# Tuning a nanobody against a PemK family regulator

The surface this nanobody covers combines a helix near the target's N-terminus with neighboring loops and parts of its strands. It offers aromatic and aliphatic side chains, exposed backbone and several arginines. The target is a PemK family transcriptional regulator from Bacillales.

Target sequence: MNRYQEYIRQCRANASHGEFFFAKFILPNGVPTERPVFVISDDNDKNDVVICVCTKHPPRDDSEFDYAINIRRKEGSLRTNKIYTVEREQLLNPIRYTIDPDDYTEIINKIKNAIRV

Starting nanobody: QVQLVESGGGLVQAGGSLRLSCAASGSTDSLLLMGWYRQAPGKQRELVAAIYFDGETDYADSVKGRFTISRDNAKNTVYLQMNSLKPGDTAVYYCNLVDAIEGKFYDYWGQGTQVTVSS

Predicted starting complex, target first:
């Protein structure tokens, strides 16, 4: 086991609310995908995290749930209504990206509104 | 395609200090870890210090309390402050960087810089 493989295992185990990761999962249409995700859970679950999905497309004009991001200088969106539970092992590597602190409350409110009736 | 530029090595008397720098050129925000290894003549390359994505550090027992690793994420640069140098610290020091991009891991090494500590 080399040093970075052990470190990545620790990153997965400790992943918590507010962190971005590159992750793998299967779309509802059965297609495997790898894309950035935003971890939103902080419930000390050892096996799973709850995430919001990112996409390469800029925020849609008519969506209340898209938030603009720019990971690795590539335009994209955090989609606050695309919420999934994934296994921690599906997190591949952490991403150094920080939500603007002034926008953090807005993002949390978008997530909450996505699940209200 | 990351290029590493090392600097700061040289000759110093025992008890002295040196500061090594390693700047990573090439664009990435996903540096997983950066660190320093050293190799003395006739010996195997050994870890000296590492700094990880989250800022945690790891040190060889032989340098704890004397060496400090730090990093400037905006410049993709890692520093090794070496204090209270001993003749046993004489070695070629190599910068190491591991980048993690989209689930793939890339391991880069510098060409090395000589540190010589005289008695």
């Amino acid at each position: 086991m080399n040093r970075y493989q052990e470190y990545i295992r620790q990153c997965r185990a400790n992943a918590s609310h507010g962190e971005f990761f590159f992750a793998k999962f299967i779309l509802p249409n059965g297609v495997p995908t790898e894309r950035p995700v935003f971890v939103i859970s902080d419930d000390n679950d050892k096996n799973d995290v709850v995430i919001c999905v990112c996409t390469k497309h800029p925020p849609r004009d008519d969506s209340e749930f898209d938030y603009a991001i720019n990971i690795r200088r590539k335009e994209g969106s955090l989609r606050t209504n695309k919420i999934y539970t994934v296994e921690r092992e599906q997190l591949l590597n952490p991403i150094r990206y920080t939500i603007d602190p002034d926008d953090y409350t807005e993002i949390i409110n978008k997530i909450k509104n996505a699940i209200r009736v | 395609q990351v290029q590493l530029v090392e600097s700061g090595g040289g000759l110093v008397q025992a008890g002295g200090s040196l500061r090594l720098s390693c700047a990573a050129s090439g664009s990435t925000d996903s540096l997983l870890l950066m660190g320093w290894y050293r190799q003395a003549p006739g010996k195997q390359r050994e870890l000296v210090a590492a700094i990880y994505f989250d800022g945690e550090t790891d040190y060889a027992d032989s340098v704890k309390g004397r060496f400090t690793i730090s990093r400037d994420n905006a410049k993709n640069t890692v520093y090794l402050q070496m204090n209270s140098l001993k003749p046993g610290d004489t070695a070629v020091y190599y910068c190491n960087l591991v980048d993690a991009i989209e689930g793939k891991f890339y391991d880069y090494w510098g060409q090395g810089t000589q540190v010589t500590v005289s008695s």

Every structure and verdict here comes from prediction, with no affinity measured. Numbering is sequential along each chain, not by an antibody scheme.

At the start, the binder's Tyr52, Phe53 and Asp54 in CDR2 gather around target Tyr7. Its Leu32 and Leu33 in CDR1, with Val98 and Phe105 in CDR3, cover target Tyr4 and Ile8 on the same helix. Each trial is built on, and compared with, the best design so far, called the working design.

## Trial 1: V98M/G103F

In the presence of V98M/G103F, predicted binding appears greatly diminished. In the working design's CDR3, Val98 rests against target Tyr4, and the Gly103 backbone hydrogen-bonds to target Asn93. The variant cannot be placed reliably. Phenylalanine may disturb a turn that suits glycine, or methionine may crowd the helix. Neither mutation is kept.

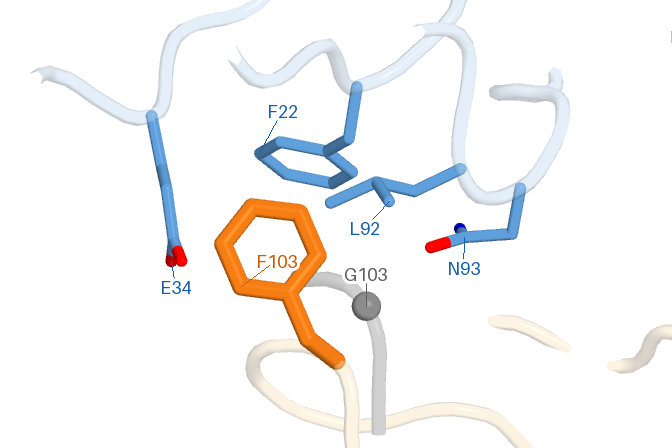
G103F near target Phe22, Glu34, Leu92 and Asn93, with the old residue gray, the new one orange and target residues blue. Only one of the repeated predictions is pictured each time, with dashes for its possible hydrogen bonds; a bond that most other predictions lack is treated as absent in the text.

## Trial 2: Y52S/F53I

Introducing Y52S/F53I is predicted to lower binding sharply. Both CDR2 positions still touch target Tyr7, but Ser52 loses target Arg3, and Ile53 loses target Pro94 and Ile95 while holding on to Arg96. The backbone hydrogen bond from binder Asp54 to target Tyr7 also goes. The smaller side chains probably cannot fill the space the rings occupy.

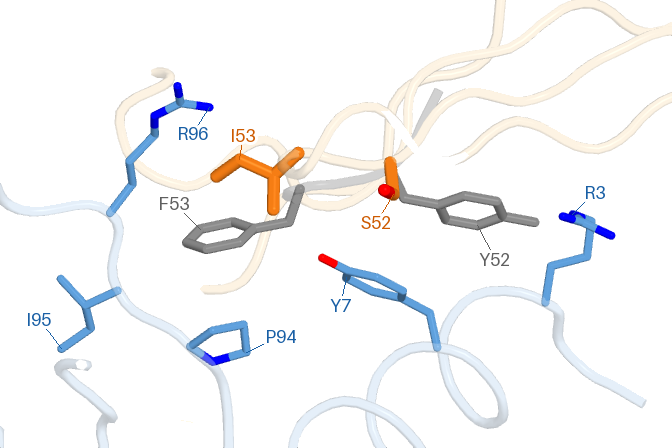
Y52S/F53I with target Arg3, Tyr7, Pro94, Ile95 and Arg96.

## Trial 3: D29Y/L31Q

For D29Y/L31Q, the predicted verdict is an impaired binder. In CDR1, Tyr29 lies against target Arg72, which aspartate only grazes, but Gln31 gives up leucine's backbone hydrogen bond to target Arg96. Binder Phe53 and Asp54 also lose their backbone bonds to target Arg96 and Tyr7, respectively. These losses seem to outweigh the added packing.

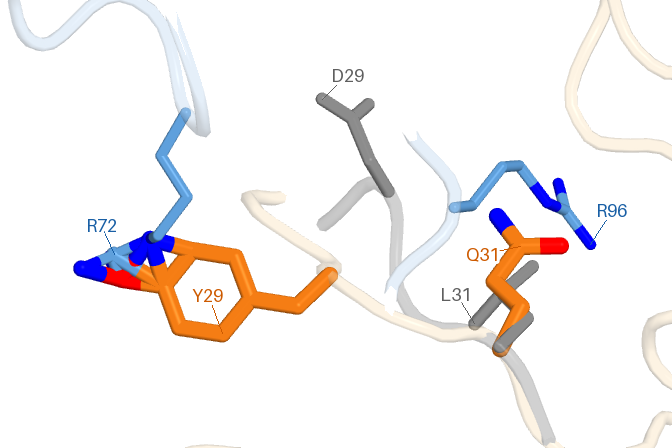
D29Y/L31Q beside target Arg72 and Arg96.

## Trial 4: L32D/F105Y

In this model, L32D/F105Y appears to leave the binder much worse at binding. Binder Leu32 normally contacts target Ile8 and Pro94, while Phe105 covers target Tyr4 and Ile8. No dependable arrangement emerges for the variant. A carboxylate in that nonpolar patch is the likelier problem, since burying a charge costs more than adding a hydroxyl to a ring.

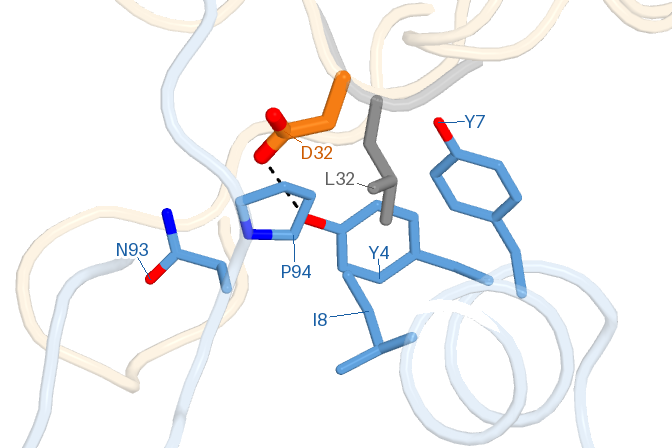
L32D among target Tyr4, Tyr7, Ile8, Asn93 and Pro94.

## Trial 5: L33I/Y52H

With L33I/Y52H present, modelled binding appears diminished. Binder Leu33 touches target Arg3 and Tyr4, whereas Ile33 makes no consistent contact. His52 keeps target Tyr7 but loses Arg3. Nearby bonds rearrange: the binder's Phe53 backbone switches from target Arg96 to Tyr7, and its Asn76 picks up target Arg96. Thinner coverage near the target's N-terminus may explain the decline.

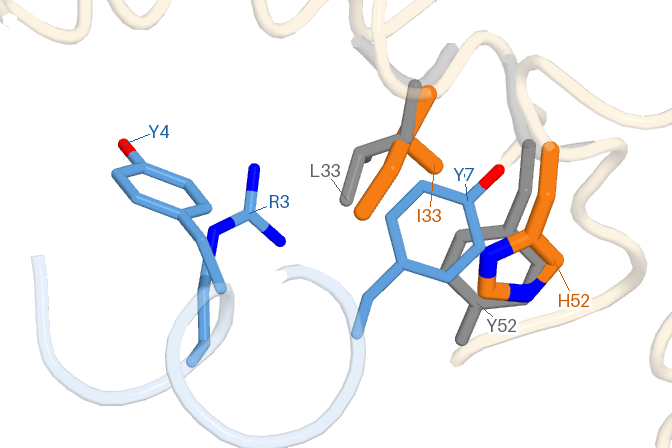
L33I/Y52H with target Arg3, Tyr4 and Tyr7.

## Trial 6: L32V/D54H

Introducing L32V/D54H is expected to raise binding. Val32 preserves leucine's contacts with target Ile8 and Pro94. In CDR2, His54 retains aspartate's hydrogen bonding to target Tyr7, though not its packing, and also bonds to target Glu19. Binder Glu56 now packs and hydrogen-bonds with target Tyr7, and framework Asn73 meets target Arg96.

Replacing an acid with a hydrogen-bond donor near a glutamate makes chemical sense, although either mutation could be responsible. Both enter the working design.

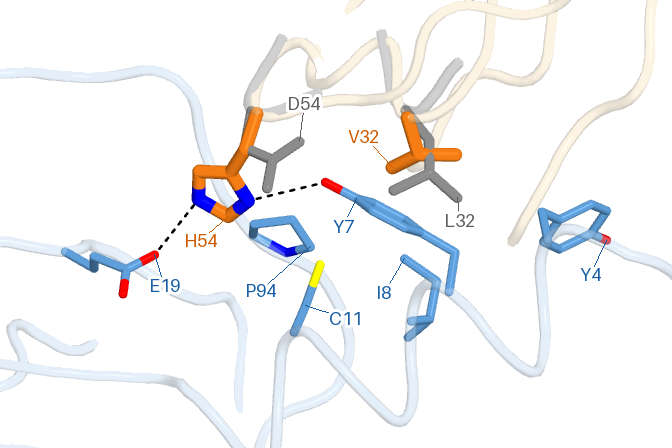
L32V/D54H with target Tyr4, Tyr7, Ile8, Cys11, Glu19 and Pro94.

## Trial 7: D29K/Y52N

The computed verdict on D29K/Y52N is a severely impaired binder. In the updated working design, Asp29 forms a salt bridge with target Arg72, and Tyr52 leans on target Tyr7. The variant's placement is too uncertain to read contacts from. Reversing a charge beside arginine and removing an aromatic ring could each contribute.

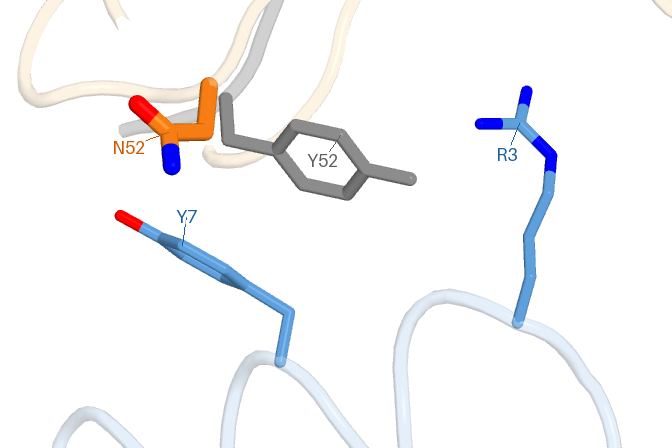
Y52N near target Arg3 and Tyr7, with the variant overlaid on the earlier design's pose.

## Trial 8: T28A/Y52K

In this model, T28A/Y52K appears to make binding far weaker. CDR1 position 28 is peripheral with either side chain. Lys52 still reaches target Tyr7, but binder Glu56 loses its packing and hydrogen bond there. A flexible, charged chain may support this part of CDR2 less well than a flat ring.

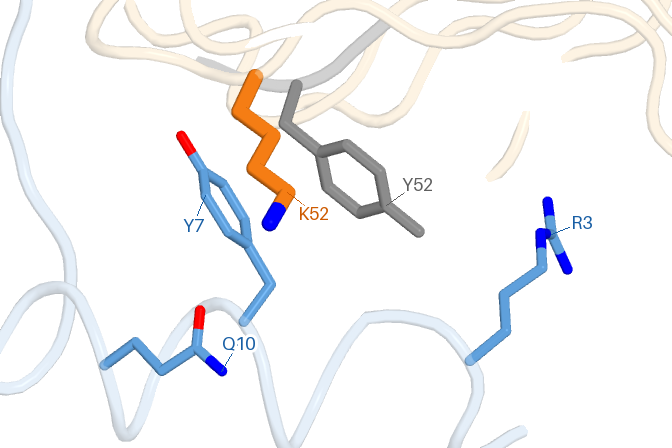
Y52K beside target Arg3, Tyr7 and Gln10.

## Trial 9: L31T/E56Y

In the presence of L31T/E56Y, computed binding appears strongly diminished. Binder position 31 remains marginal, while Tyr56 only skims target Tyr7 and Gln10, forfeiting glutamate's hydrogen bond and packing. Binder Val32 also loses target Ile8, and Ser30 loses its bond to the target's Pro94 backbone. A new salt bridge from binder Asp29 to target Arg73 is among gains that apparently fail to compensate.

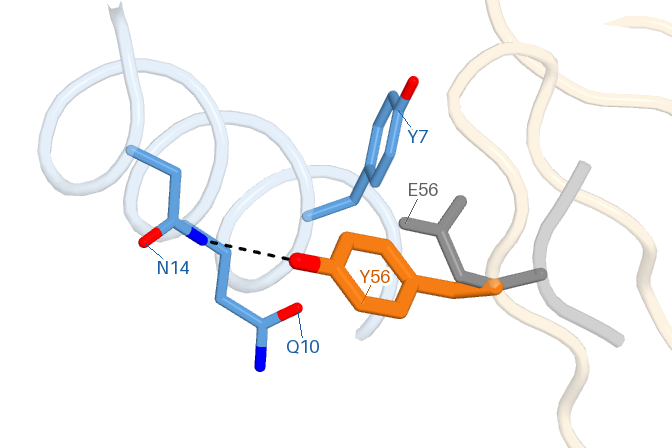
E56Y with target Tyr7, Gln10 and Asn14.

## Trial 10: T28N/D29A

Introducing T28N/D29A is predicted to leave binding intact. Asn28, like threonine, only brushes target Arg72. Ala29 loses the salt bridge to that arginine but stays against it and gains a backbone-to-backbone hydrogen bond with target Arg96. The salt bridge therefore looks replaceable. With no clear gain, the working design stays as it is.

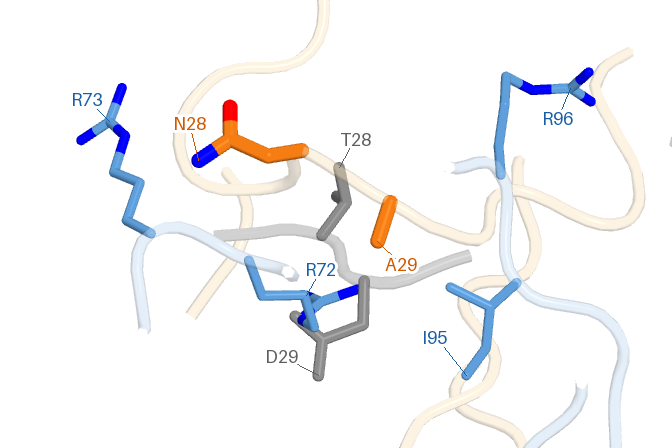
T28N/D29A near target Arg72, Arg73, Ile95 and Arg96.

## Trial 11: L31I/F105Y

For L31I/F105Y, the prediction is an equivalent binder. Ile31 lacks even leucine's faint contact with target Arg96. Tyr105 keeps the ring against target Tyr4 and Ile8, though it loses Asn93. Neither mutation is adopted, but this tolerance of tyrosine points toward L32D as the trouble in trial 4, allowing for the different background.

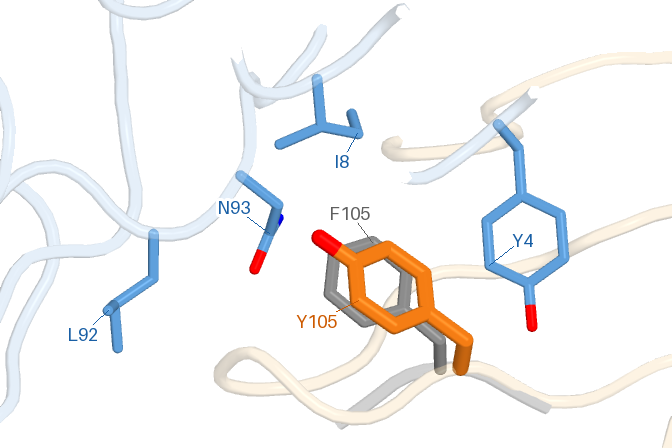
F105Y with target Tyr4, Ile8, Leu92 and Asn93.

## Trial 12: V98I/E102I

In this model, V98I/E102I appears to leave the binder no better or worse. Within CDR3, Ile98 sits on target Tyr4 as valine does, and Ile102 keeps target Phe22 while adding Glu34. Both sites seem to accept a branched hydrophobic residue, but the pair brings no evident benefit and is set aside.

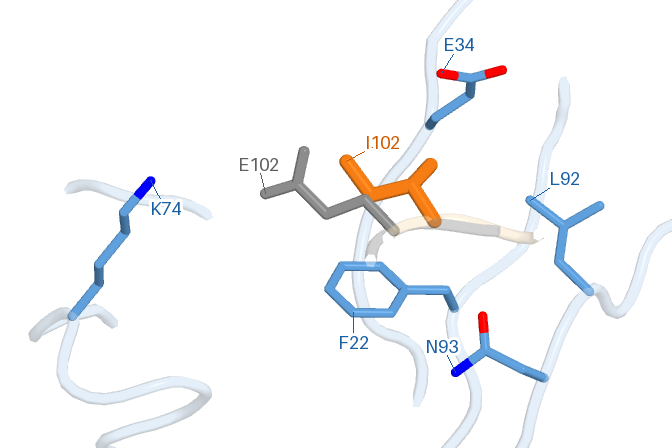
E102I among target Phe22, Glu34, Lys74, Leu92 and Asn93.

## Trial 13: S30R/F105T

With S30R/F105T present, predicted binding appears greatly diminished. Arg30 in CDR1 trades serine's hydrogen bond to the target's Pro94 backbone for a place against target Arg72, bringing like charges together. Thr105 retains target Tyr4 but no longer reaches Ile8 or Asn93. Repulsion and lost ring coverage are both plausible costs.

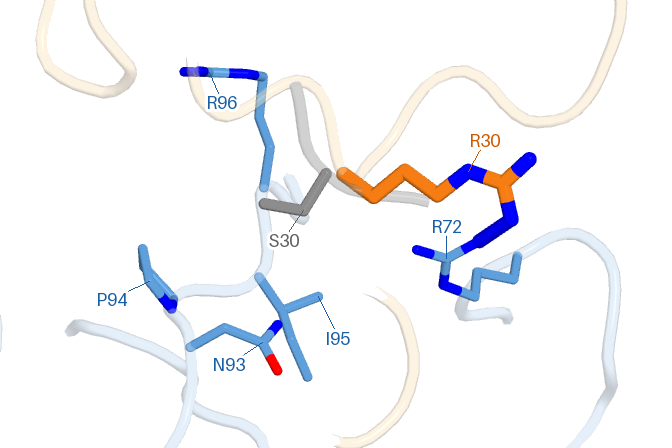
S30R with target Arg72, Asn93, Pro94, Ile95 and Arg96.

## Trial 14: T28Y/F53L

Introducing T28Y/F53L is expected to lower binding. Tyr28 stays at the fringe. Leu53 preserves packing with target Tyr7, Pro94 and Arg96, but loses Ile95 and the backbone bond to Arg96. Binder His54 also lets go of target Glu19. As in trial 2, an aliphatic residue seems to bridge helix and loop less fully than phenylalanine.

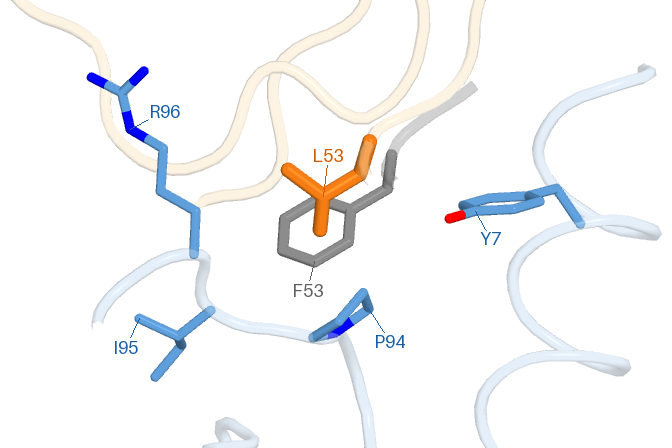
F53L beside target Tyr7, Pro94, Ile95 and Arg96.

## Trial 15: L31D/E102L

The modelled verdict on L31D/E102L is an equivalent binder. Asp31 turns a glancing contact with target Arg96 into a salt bridge. Leu102 keeps target Phe22, adds Glu34 and Leu92, and bonds through its backbone to target Asn93. The richer contacts do not explain the flat result, and the mutations are not carried forward.

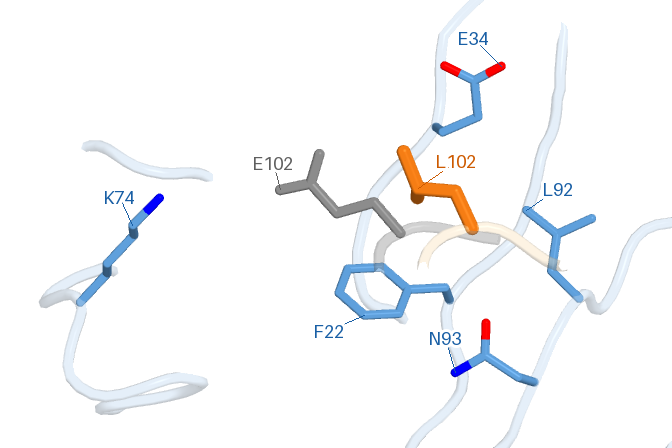
E102L with target Phe22, Glu34, Lys74, Leu92 and Asn93.

## Trial 16: V32Q/Y52R

In this model, V32Q/Y52R appears to leave the binder far worse at binding. The mutations put an amide where binder Val32 meets target Ile8 and Pro94, and a charge where Tyr52 meets target Tyr7. No trustworthy complex results, so a mismatch with this largely nonpolar surface remains an inference.

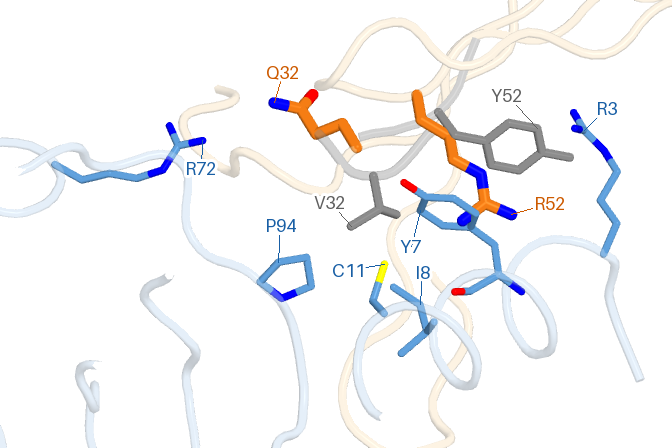
V32Q/Y52R overlaid on the earlier design's pose, near target Arg3, Tyr7, Ile8, Cys11, Arg72 and Pro94.

## Trial 17: L31Q/Y52R

In the presence of L31Q/Y52R, modelled binding appears sharply diminished. Gln31 grazes target Arg96 just as leucine does, and Arg52 still lies against target Tyr7, so the contacts offer little explanation. Every variant lacking binder Tyr52 has fared worse, but so has the earlier one carrying L31Q.

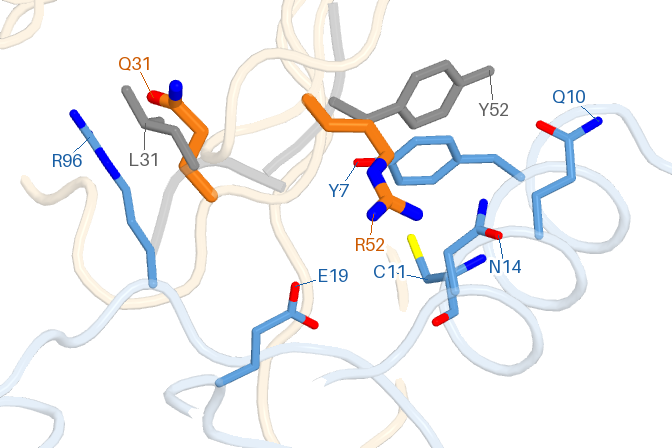
L31Q/Y52R near target Tyr7, Gln10, Cys11, Asn14, Glu19 and Arg96, with the old binder overlaid on the new pose.

## Trial 18: L31M/F105Y

Introducing L31M/F105Y is predicted to leave binding about the same. Met31 gains a backbone hydrogen bond to target Arg96. Tyr105 holds target Tyr4 and Ile8, exchanging its Asn93 contact for a hydrogen bond to the target's Leu92 backbone. Again the ring seems to matter more than the hydroxyl. The working design is unchanged.

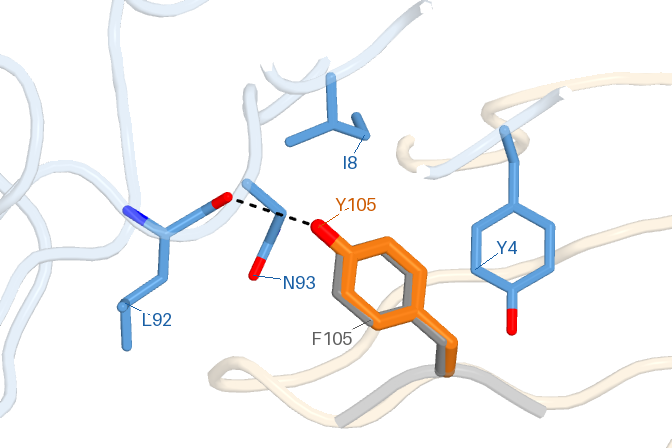
F105Y beside target Tyr4, Ile8, Leu92 and Asn93.

## Trial 19: H54F/A100G

For H54F/A100G, the predicted verdict is an improved binder. Phe54 gives up histidine's side-chain hydrogen bonds, keeps the backbone bond to target Tyr7, and settles against target Cys11, Glu19 and Pro94. In CDR3, Gly100 replaces alanine's packing against target Asn93 with a backbone hydrogen bond. Binder Ser27 and Ser30 also engage target Arg72, with Ser30 leaving the target's Pro94 backbone.

The larger ring may fill its site better, and glycine may let CDR3 approach more closely, but their effects cannot be separated. Both mutations are kept.

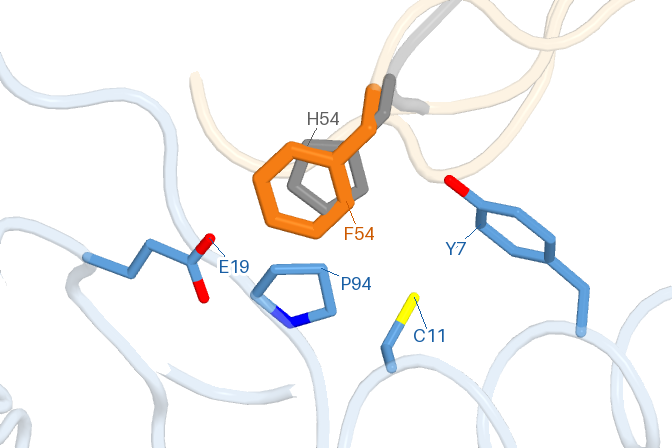
H54F with target Tyr7, Cys11, Glu19 and Pro94.

## The resulting design

The best design overall comes from trial 19. It carries L32V/D54F/A100G relative to the start and is predicted to bind better, with a confidently modelled interface.

Final sequence: QVQLVESGGGLVQAGGSLRLSCAASGSTDSLVLMGWYRQAPGKQRELVAAIYFFGETDYADSVKGRFTISRDNAKNTVYLQMNSLKPGDTAVYYCNLVDGIEGKFYDYWGQGTQVTVSS

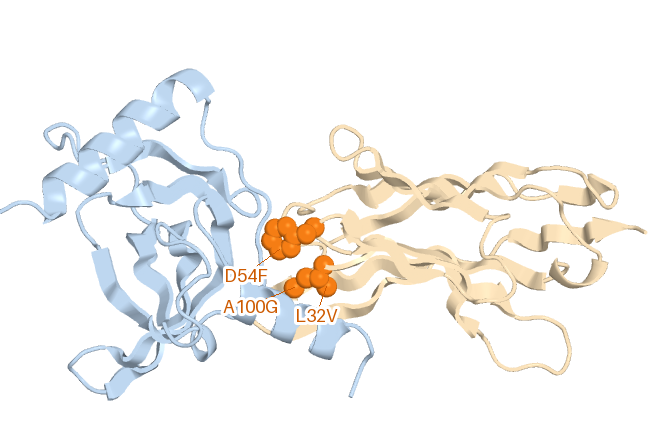
The whole final complex, with the target pale blue, the binder pale orange and side chains that differ from the start as orange spheres.

## What this target wants from a binder

Because the mutations come in pairs, preferences at single positions are inferences. The predictions favor an aromatic CDR2: Tyr52 against target Tyr7, Phe53 spanning that tyrosine and the target's Pro94 to Arg96 stretch, and Phe54 beside target Cys11, Glu19 and Pro94. Binder Glu56 supports this cluster by hydrogen-bonding to target Tyr7.

Around target Tyr4 and Ile8, they favor aliphatic binder residues (valine or leucine at 32, leucine at 33, valine or isoleucine at 98) and phenylalanine or tyrosine at 105. Binder glycines at 100 and 103 supply backbone bonds to target Asn93. Binder position 102 is more forgiving, and 31 accepts isoleucine, methionine or aspartate, although the variants with glutamine or threonine there do poorly.

The predictions argue against replacing the binder's Tyr52, removing its rings at 53 or 105, making position 32 polar, or putting positive charge at 29 or 30 beside target Arg72. They favor preserving the aromatic and nonpolar fit around the target helix over adding contacts at the rim.